Residue replacements in a nanobody against a bacterial ferredoxin

Target, a bacterial ferredoxin: MIVHYGYLDASGEYFITVDDSKCSVCEEKGCIKACPKSILVERENDYGEKVMVVKDEIRKMLKYVCSECKPSVNRLPLPCVTACPYDAITHSW

Starting nanobody (VHH), numbered sequentially along the chain: QVQLVESGGGSVQAGGSLRLSCAASGNTSSIHNYGWFRQAPGKEREGVAALLLYVDIAYYADSVKGRFTVSLDNAKNTVYLQMNSLKPEDTALYYCAASNSLYGSYYRNPEKYDYWGQGTQVTVSA

Co-folded model of the target and the binder:
């Protein structure tokens, strides 16, 4: 199951996307530790699988919270994405 | 421009321990991931452990989780694989690998590693 966390507004689309089928096979979930803003947590989805999700209170603030990892110049690969060996995480921006 | 040299292999009885070392030299500041792979006779090379330096995360294959530990000594540019509770199934030629890429999916994918050591043999007798 593909789950999108975030929002759309006049300036763009701001979603972090998790593929639960890839994410659920990971016990370590290094992405949680890798996020410098600590916005990721482990939760059970509706199928009882332990997956990474974005904290509820942060979902409408992703453009601003993730801005440290997304400078306009010399942008490096995202810590949360690079920490995932299963390619379960993508960002819309 | 990076050389990797493994050491510490040998023979041990089941239940024993070995510590493998992988000394890196050359342009080591460009390395972002280290990996340990192994290949038993007649089998494909498989990923054992990875150390993702950019995010300071270690990953392990299910078959070795809880028994093996990967670590780095930055001062010596040396990666270690501590192997405890060894089983005959762990018998293999063990390779150290390194990658310049920041992306962490590389412990499962030997084609993504840029540098390889010569291998060190580990033999575990019943």

All structures and binding outcomes described here are model predictions rather than measurements.

Design 1. L102Y replaces a CDR3 leucine of the starting nanobody that rests against target P77. Predicted affinity is higher, and this design becomes the current lead. Y102 keeps the contact with target P77, while binder D62 comes close to the like-charged target E27. Aromatic rings often stack well on proline, which may explain the gain.

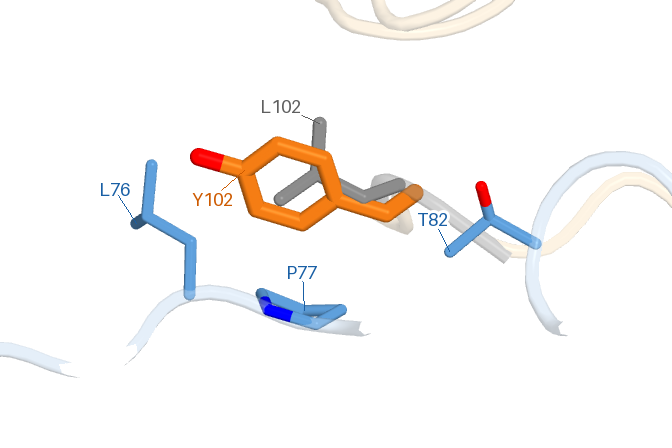
L102Y beside target L76, P77 and T82, with the old side chain in gray, the new one in orange and target residues in blue. Here and below, any dashes link polar atoms that lie close in one sampled model; only those that persist from model to model count as bonds in the text.

Design 2. Y54R/Y59F changes two CDR2 tyrosines. Y54 lies against target L76 and T82 and hydrogen bonds to the backbone of target P77. Y59 touches target E28 and P85 and hydrogen bonds to the target backbone at G30 and A83. The design is predicted to bind far worse, and the current lead stays. The model finds no reliable placement for the nanobody, so contacts cannot show whether either replacement or their combination is responsible.

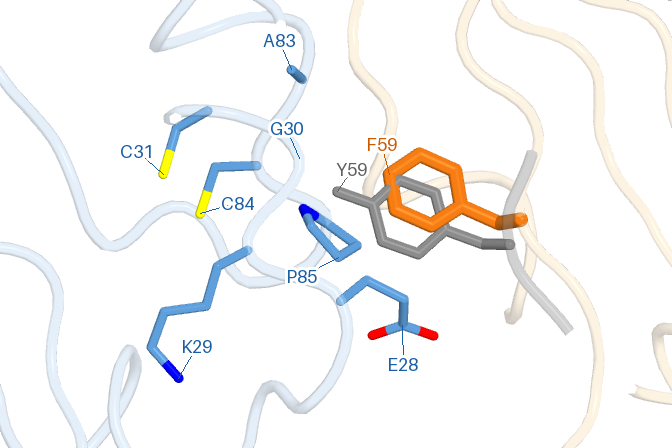
Y59F with target E28 to C31 and A83 to P85.

Design 3. Y54K/Y102V exchanges the ring that meets target L76, P77 and T82 for lysine, and the CDR3 ring on target P77 for valine. The pair is computed to be strongly unfavorable and is dropped. No well-defined complex emerges. Both replacements face the same stretch of the target and may together weaken the packing there.

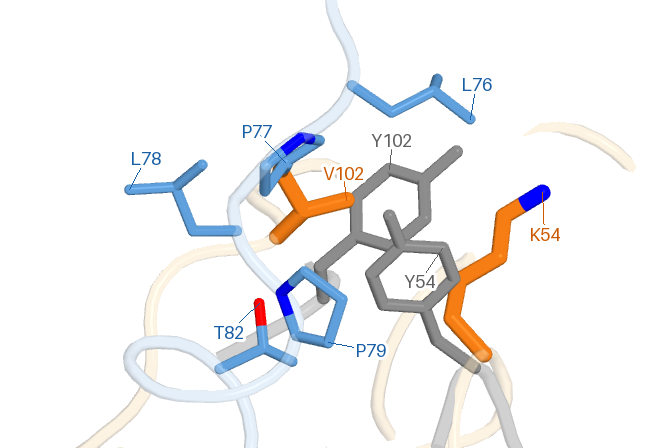
Y54K/Y102V near target L76 to P79 and T82.

Design 4. Y54R/A58T alters the tyrosine bonded to the backbone of target P77, along with a CDR2 alanine that has no consistent target contact. Predicted affinity is much lower, leaving the current lead in place. The binding geometry is uncertain. Y54R is shared with design 2, but a second replacement accompanies it in both cases, so its own effect is unresolved.

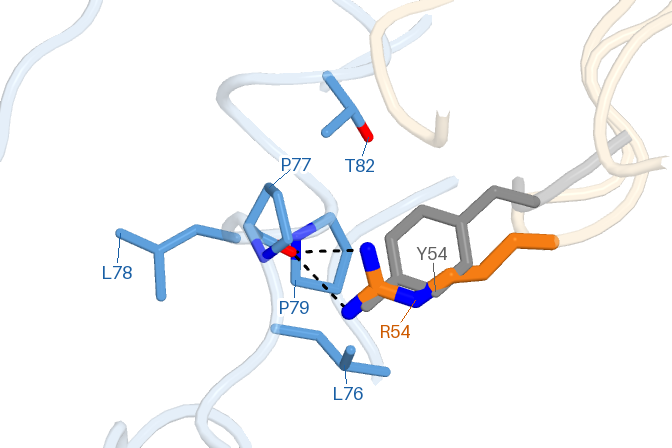
Y54R facing target L76 to P79 and T82.

Design 5. Y54M/Y102L puts methionine in place of the tyrosine against target L76 and T82, and restores the starting leucine at the CDR3 contact with target P77. By the model, this design is far less likely to bind, and it is not kept. It cannot be positioned with confidence. Undoing L102Y probably costs something, and methionine cannot donate a side-chain hydrogen bond to the target backbone.

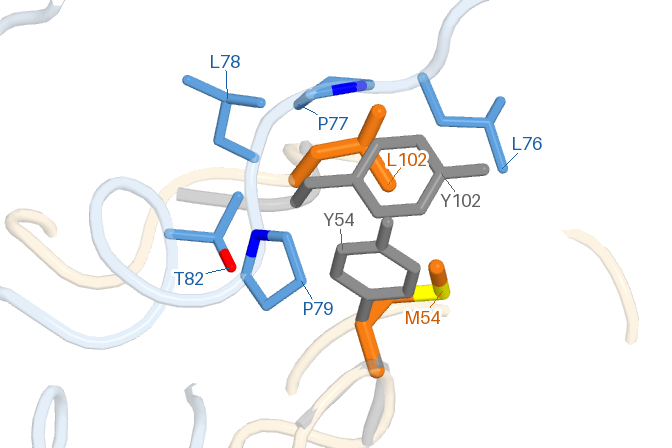
Y54M/Y102L alongside target L76 to P79 and T82.

Design 6. L52V/V55I reshapes two aliphatic CDR2 residues: L52 touches target A83, and V55 sits among target A34, P79 and A83. The predicted effect is strongly negative, and both replacements are discarded. No dependable structure of the complex results. The target's alanines and proline have little side-chain flexibility, so this patch may tolerate even small changes in shape poorly.

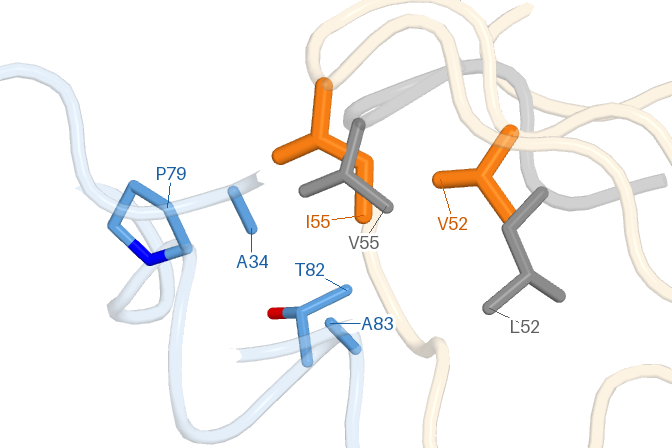
L52V/V55I with target A34, P79, T82 and A83.

Design 7. Y59Q/S105R replaces the tyrosine that contacts target E28 and P85 and bonds to the backbone of target G30 and A83, plus a CDR3 serine hydrogen bonded to target D87. The design is predicted to bind much worse, and the current lead stands. Q59 retains only the bond to target A83, while R105 lies on target P85 and D87 and forms a salt bridge with the latter. Elsewhere, binder L52 leaves target A83 and framework K65 loses its salt bridge to target E27. The new charge pair apparently fails to offset the lost interactions.

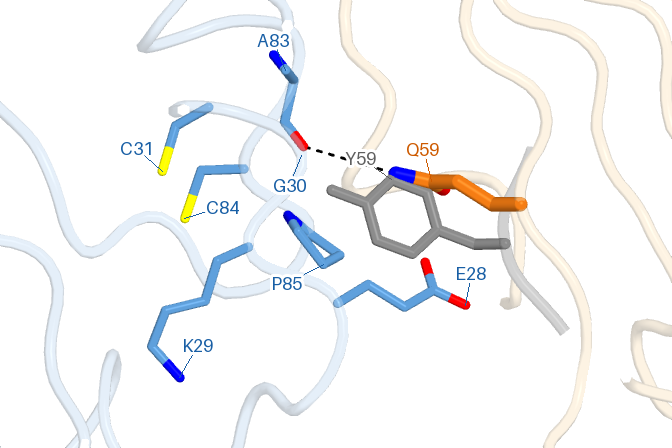
Y59Q near target E28 to C31 and A83 to P85.

Design 8. Y54I changes only the tyrosine that touches target L76 and T82 and bonds to the backbone of target P77. Predicted affinity is far lower, so Y54 remains. The model does not settle on a binding mode, but the loss traces to this one position. Isoleucine is shorter, branched and unable to donate a side-chain hydrogen bond, suggesting that hydrophobicity alone is insufficient here.

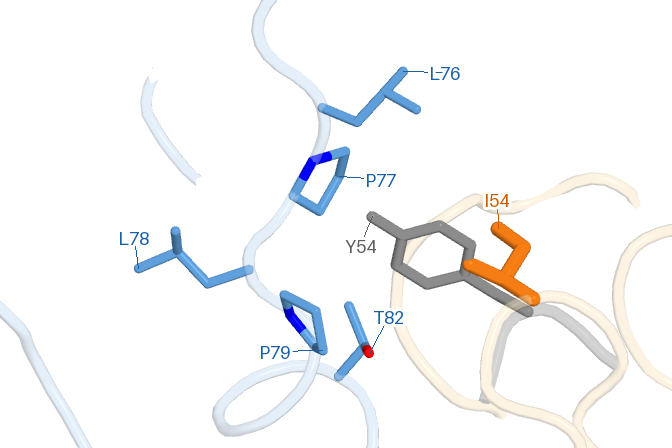
Y54I beside target L76 to P79 and T82.

Design 9. Y54I/Y59M replaces both tyrosines that bond to the target backbone, the first at P77 and the second at G30 and A83. The combination is computed to be highly unfavorable and is not carried forward. Its placement on the target is unreliable. Because Y54I alone produces a large loss, the result says little about methionine at binder position 59.

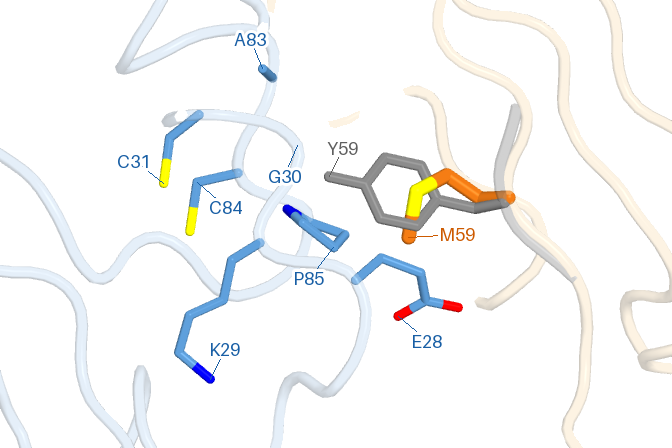
Y59M, superimposed on the earlier design's pose, with target E28 to C31 and A83 to P85.

Design 10. Y59F/Y107F removes the hydroxyls from Y59, bonded to the backbone of target G30 and A83, and from CDR3 Y107, which touches target P85. This design is predicted to bind better and becomes the current lead, with L102Y retained. F59 rests on target A83 and P85 without the former hydrogen bonds, F107 has no persistent target contact, and binder L52 loosens from target A83. Those hydrogen bonds appear dispensable in this setting. The contacts do not explain the gain, and this comparison cannot assign it to either replacement.

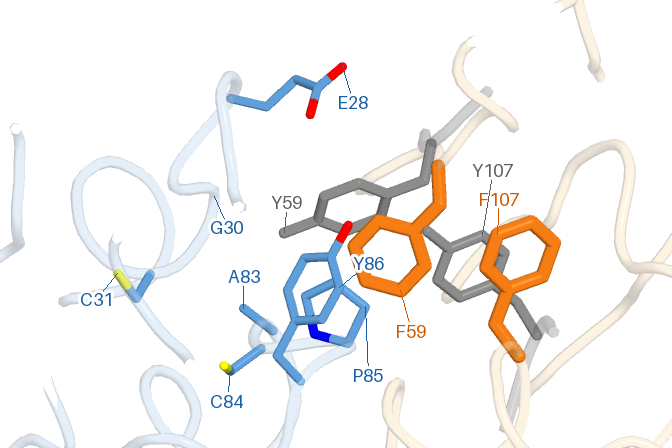
Y59F/Y107F with target E28, G30, C31 and A83 to Y86.

Design 11. F59R/Y102V exchanges the ring on target A83 and P85 for arginine, and the ring now touching target P77 and T82 for valine. The predicted effect is large and negative, and the current lead is unchanged. The model yields no trustworthy complex. Losing aromatic packing at both target prolines is a plausible cause, although the two contributions cannot be separated.

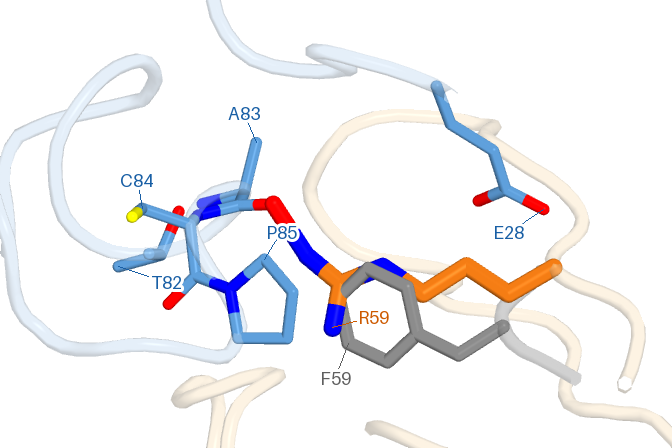
F59R near target E28 and T82 to P85.

Design 12. L52N replaces a CDR2 leucine that only grazes target T82 and A83 in the current lead. The nanobody is much less likely to bind, by the model, and L52 is kept. No bound arrangement is well supported, and the faint original contacts do not account for so large a loss. Leucine may support the shape of the binding loops, or occupy a sheltered space where a polar amide is costly.

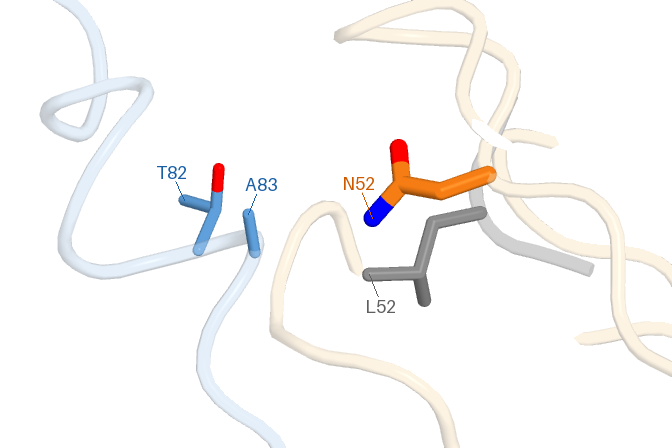
L52N beside target T82 and A83.

Design 13. Y54R is made alone in the current lead, where Y54 contacts target L76, P79 and T82 and bonds to the backbone of target P77. Predicted affinity is essentially unchanged, and the replacement is not adopted. R54 keeps the contact with target L76 and the backbone bond, binder Y102 gains target L76, and binder V55 loses target A83. Arginine's length and hydrogen-bond donors probably let it stand in for tyrosine. This sequence differs from design 2 only by Y107F, so F107 appears to matter greatly in this background, for reasons the contacts do not reveal.

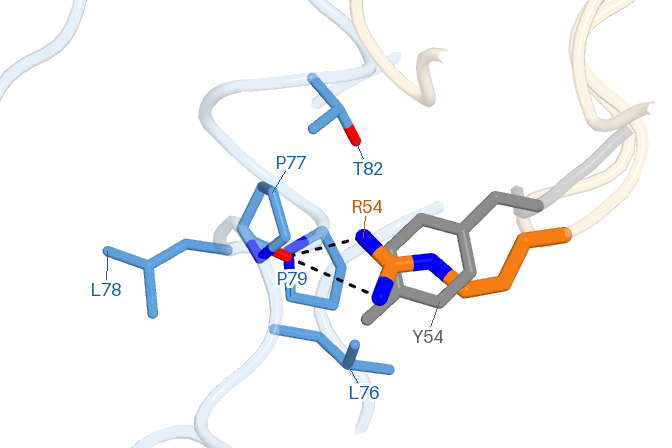
Y54R with target L76 to P79 and T82.

Design 14. G104F/S105N alters adjacent CDR3 residues. G104 makes a backbone-to-backbone hydrogen bond with target T82, and S105 lightly brushes target C84, P85 and D87. The change is computed to be very unfavorable and is dropped. F104 preserves the backbone bond and reaches target P85, while N105 has no stable contact. In CDR2, L52, I57 and F59 gain target A83, A34 and E28, respectively, but binder V55 and F59 both lose target A83. A bulky residue in place of glycine may strain the loop and shift the interface, though S105N could also contribute.

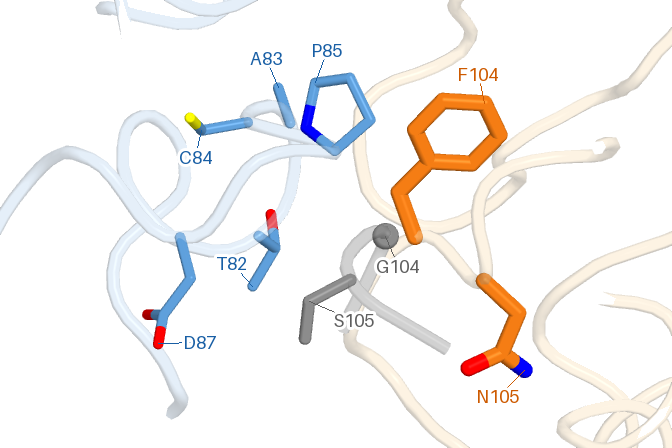
G104F/S105N alongside target T82 to P85 and D87.

Design 15. T28I/Y54R changes a CDR1 threonine with no regular target contact, together with the tyrosine that meets target L76, P77, P79 and T82. The predicted effect is positive, and both replacements enter the current lead. R54 lies on target L76 and bonds to the backbone of target P77. Binder D56 gains a backbone hydrogen bond to target K33, binder Y102 adds target L76, and binder V55 loses target A83. Comparison with design 13 points to T28I as the source of the gain, at least alongside R54. Binder I28 also has no lasting target contact, so its influence is presumably indirect, perhaps through loop conformation.

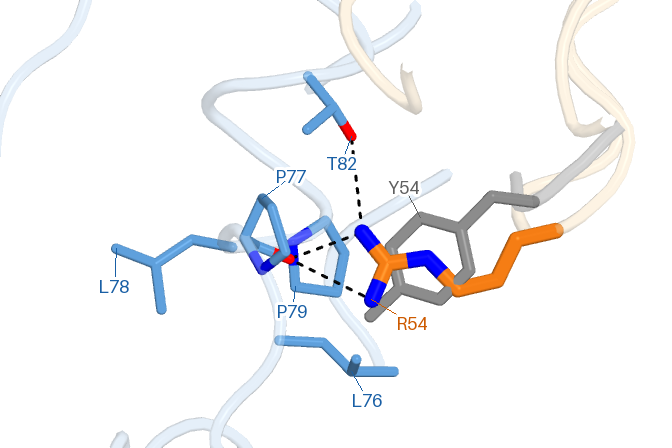
Y54R near target L76 to P79 and T82.

Design 16. R54Q replaces the arginine that touches target L76 and bonds to the backbone of target P77. Predicted affinity is lower, and R54 is retained. Q54 only skims target L76, P77 and T82. Also lost are the backbone hydrogen bond from binder D56 to target K33 and the contacts of binder Y102 and R108 with target L76 and P85, respectively. Glutamine can donate hydrogen bonds but is probably too short to make this one.

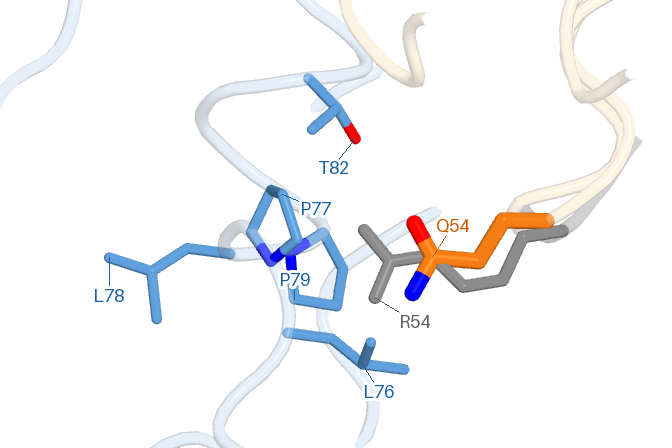
R54Q facing target L76 to P79 and T82.

The best design overall is design 15, which carries T28I/Y54R/Y59F/L102Y/Y107F. It is predicted to bind far better than the starting nanobody, and its interface is modelled with confidence.

Its sequence is: QVQLVESGGGSVQAGGSLRLSCAASGNISSIHNYGWFRQAPGKEREGVAALLLRVDIAFYADSVKGRFTVSLDNAKNTVYLQMNSLKPEDTALYYCAASNSYYGSYFRNPEKYDYWGQGTQVTVSA

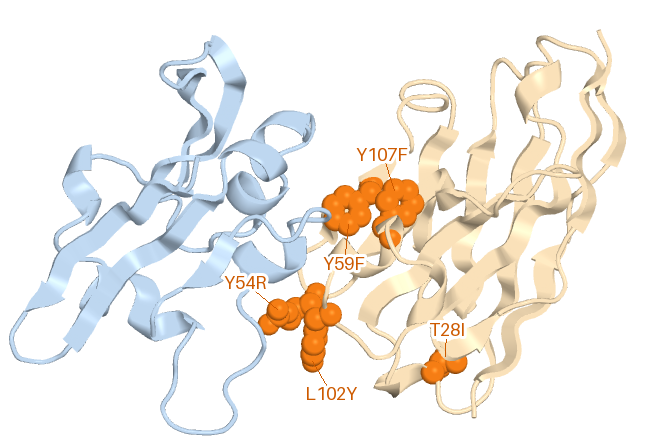
The whole final complex, with the target in pale blue, the binder in pale orange and the T28I/Y54R/Y59F/L102Y/Y107F side chains as orange spheres.

The predictions favor a binder that covers the target's proline-rich stretch from L76 to P85 with CDR2 and CDR3, combining aromatic packing with hydrogen bonds to the backbone. Binder Y102 and Y103 lie against target P77 and T82, and tyrosine is preferred to leucine at 102. Binder F59 covers target A83 and P85 and needs no hydroxyl when paired with F107. Binder position 54 appears to need a long side chain that both touches target L76 and hydrogen bonds to the backbone of target P77. Tyrosine serves, as does arginine in the presence of F59 and F107, whereas isoleucine and glutamine are disfavored.

Around this core, the favored model places binder V55 on target A34 and P79, binder I57 on target G30 and K33, and the backbone of binder G104 against that of target T82. Binder S105 hydrogen bonds to target D87, and binder R108 rests on target P85 and Y86. Salt bridges join binder D56 to target K33 and binder K65 to target E27 and E28, although no replacement tests them. Residues with little or no direct contact also count, with binder L52, F107 and I28 each preferred to the more polar alternative tried.

The predictions argue against asparagine at binder position 52. With less certainty, because the evidence comes from paired replacements, they also argue against non-aromatic residues at binder position 59, reshaping L52 and V55, and adding bulk at G104 and S105. An added salt bridge or contact does not ensure higher predicted affinity, and a replacement that fares poorly in one combination can be acceptable in another.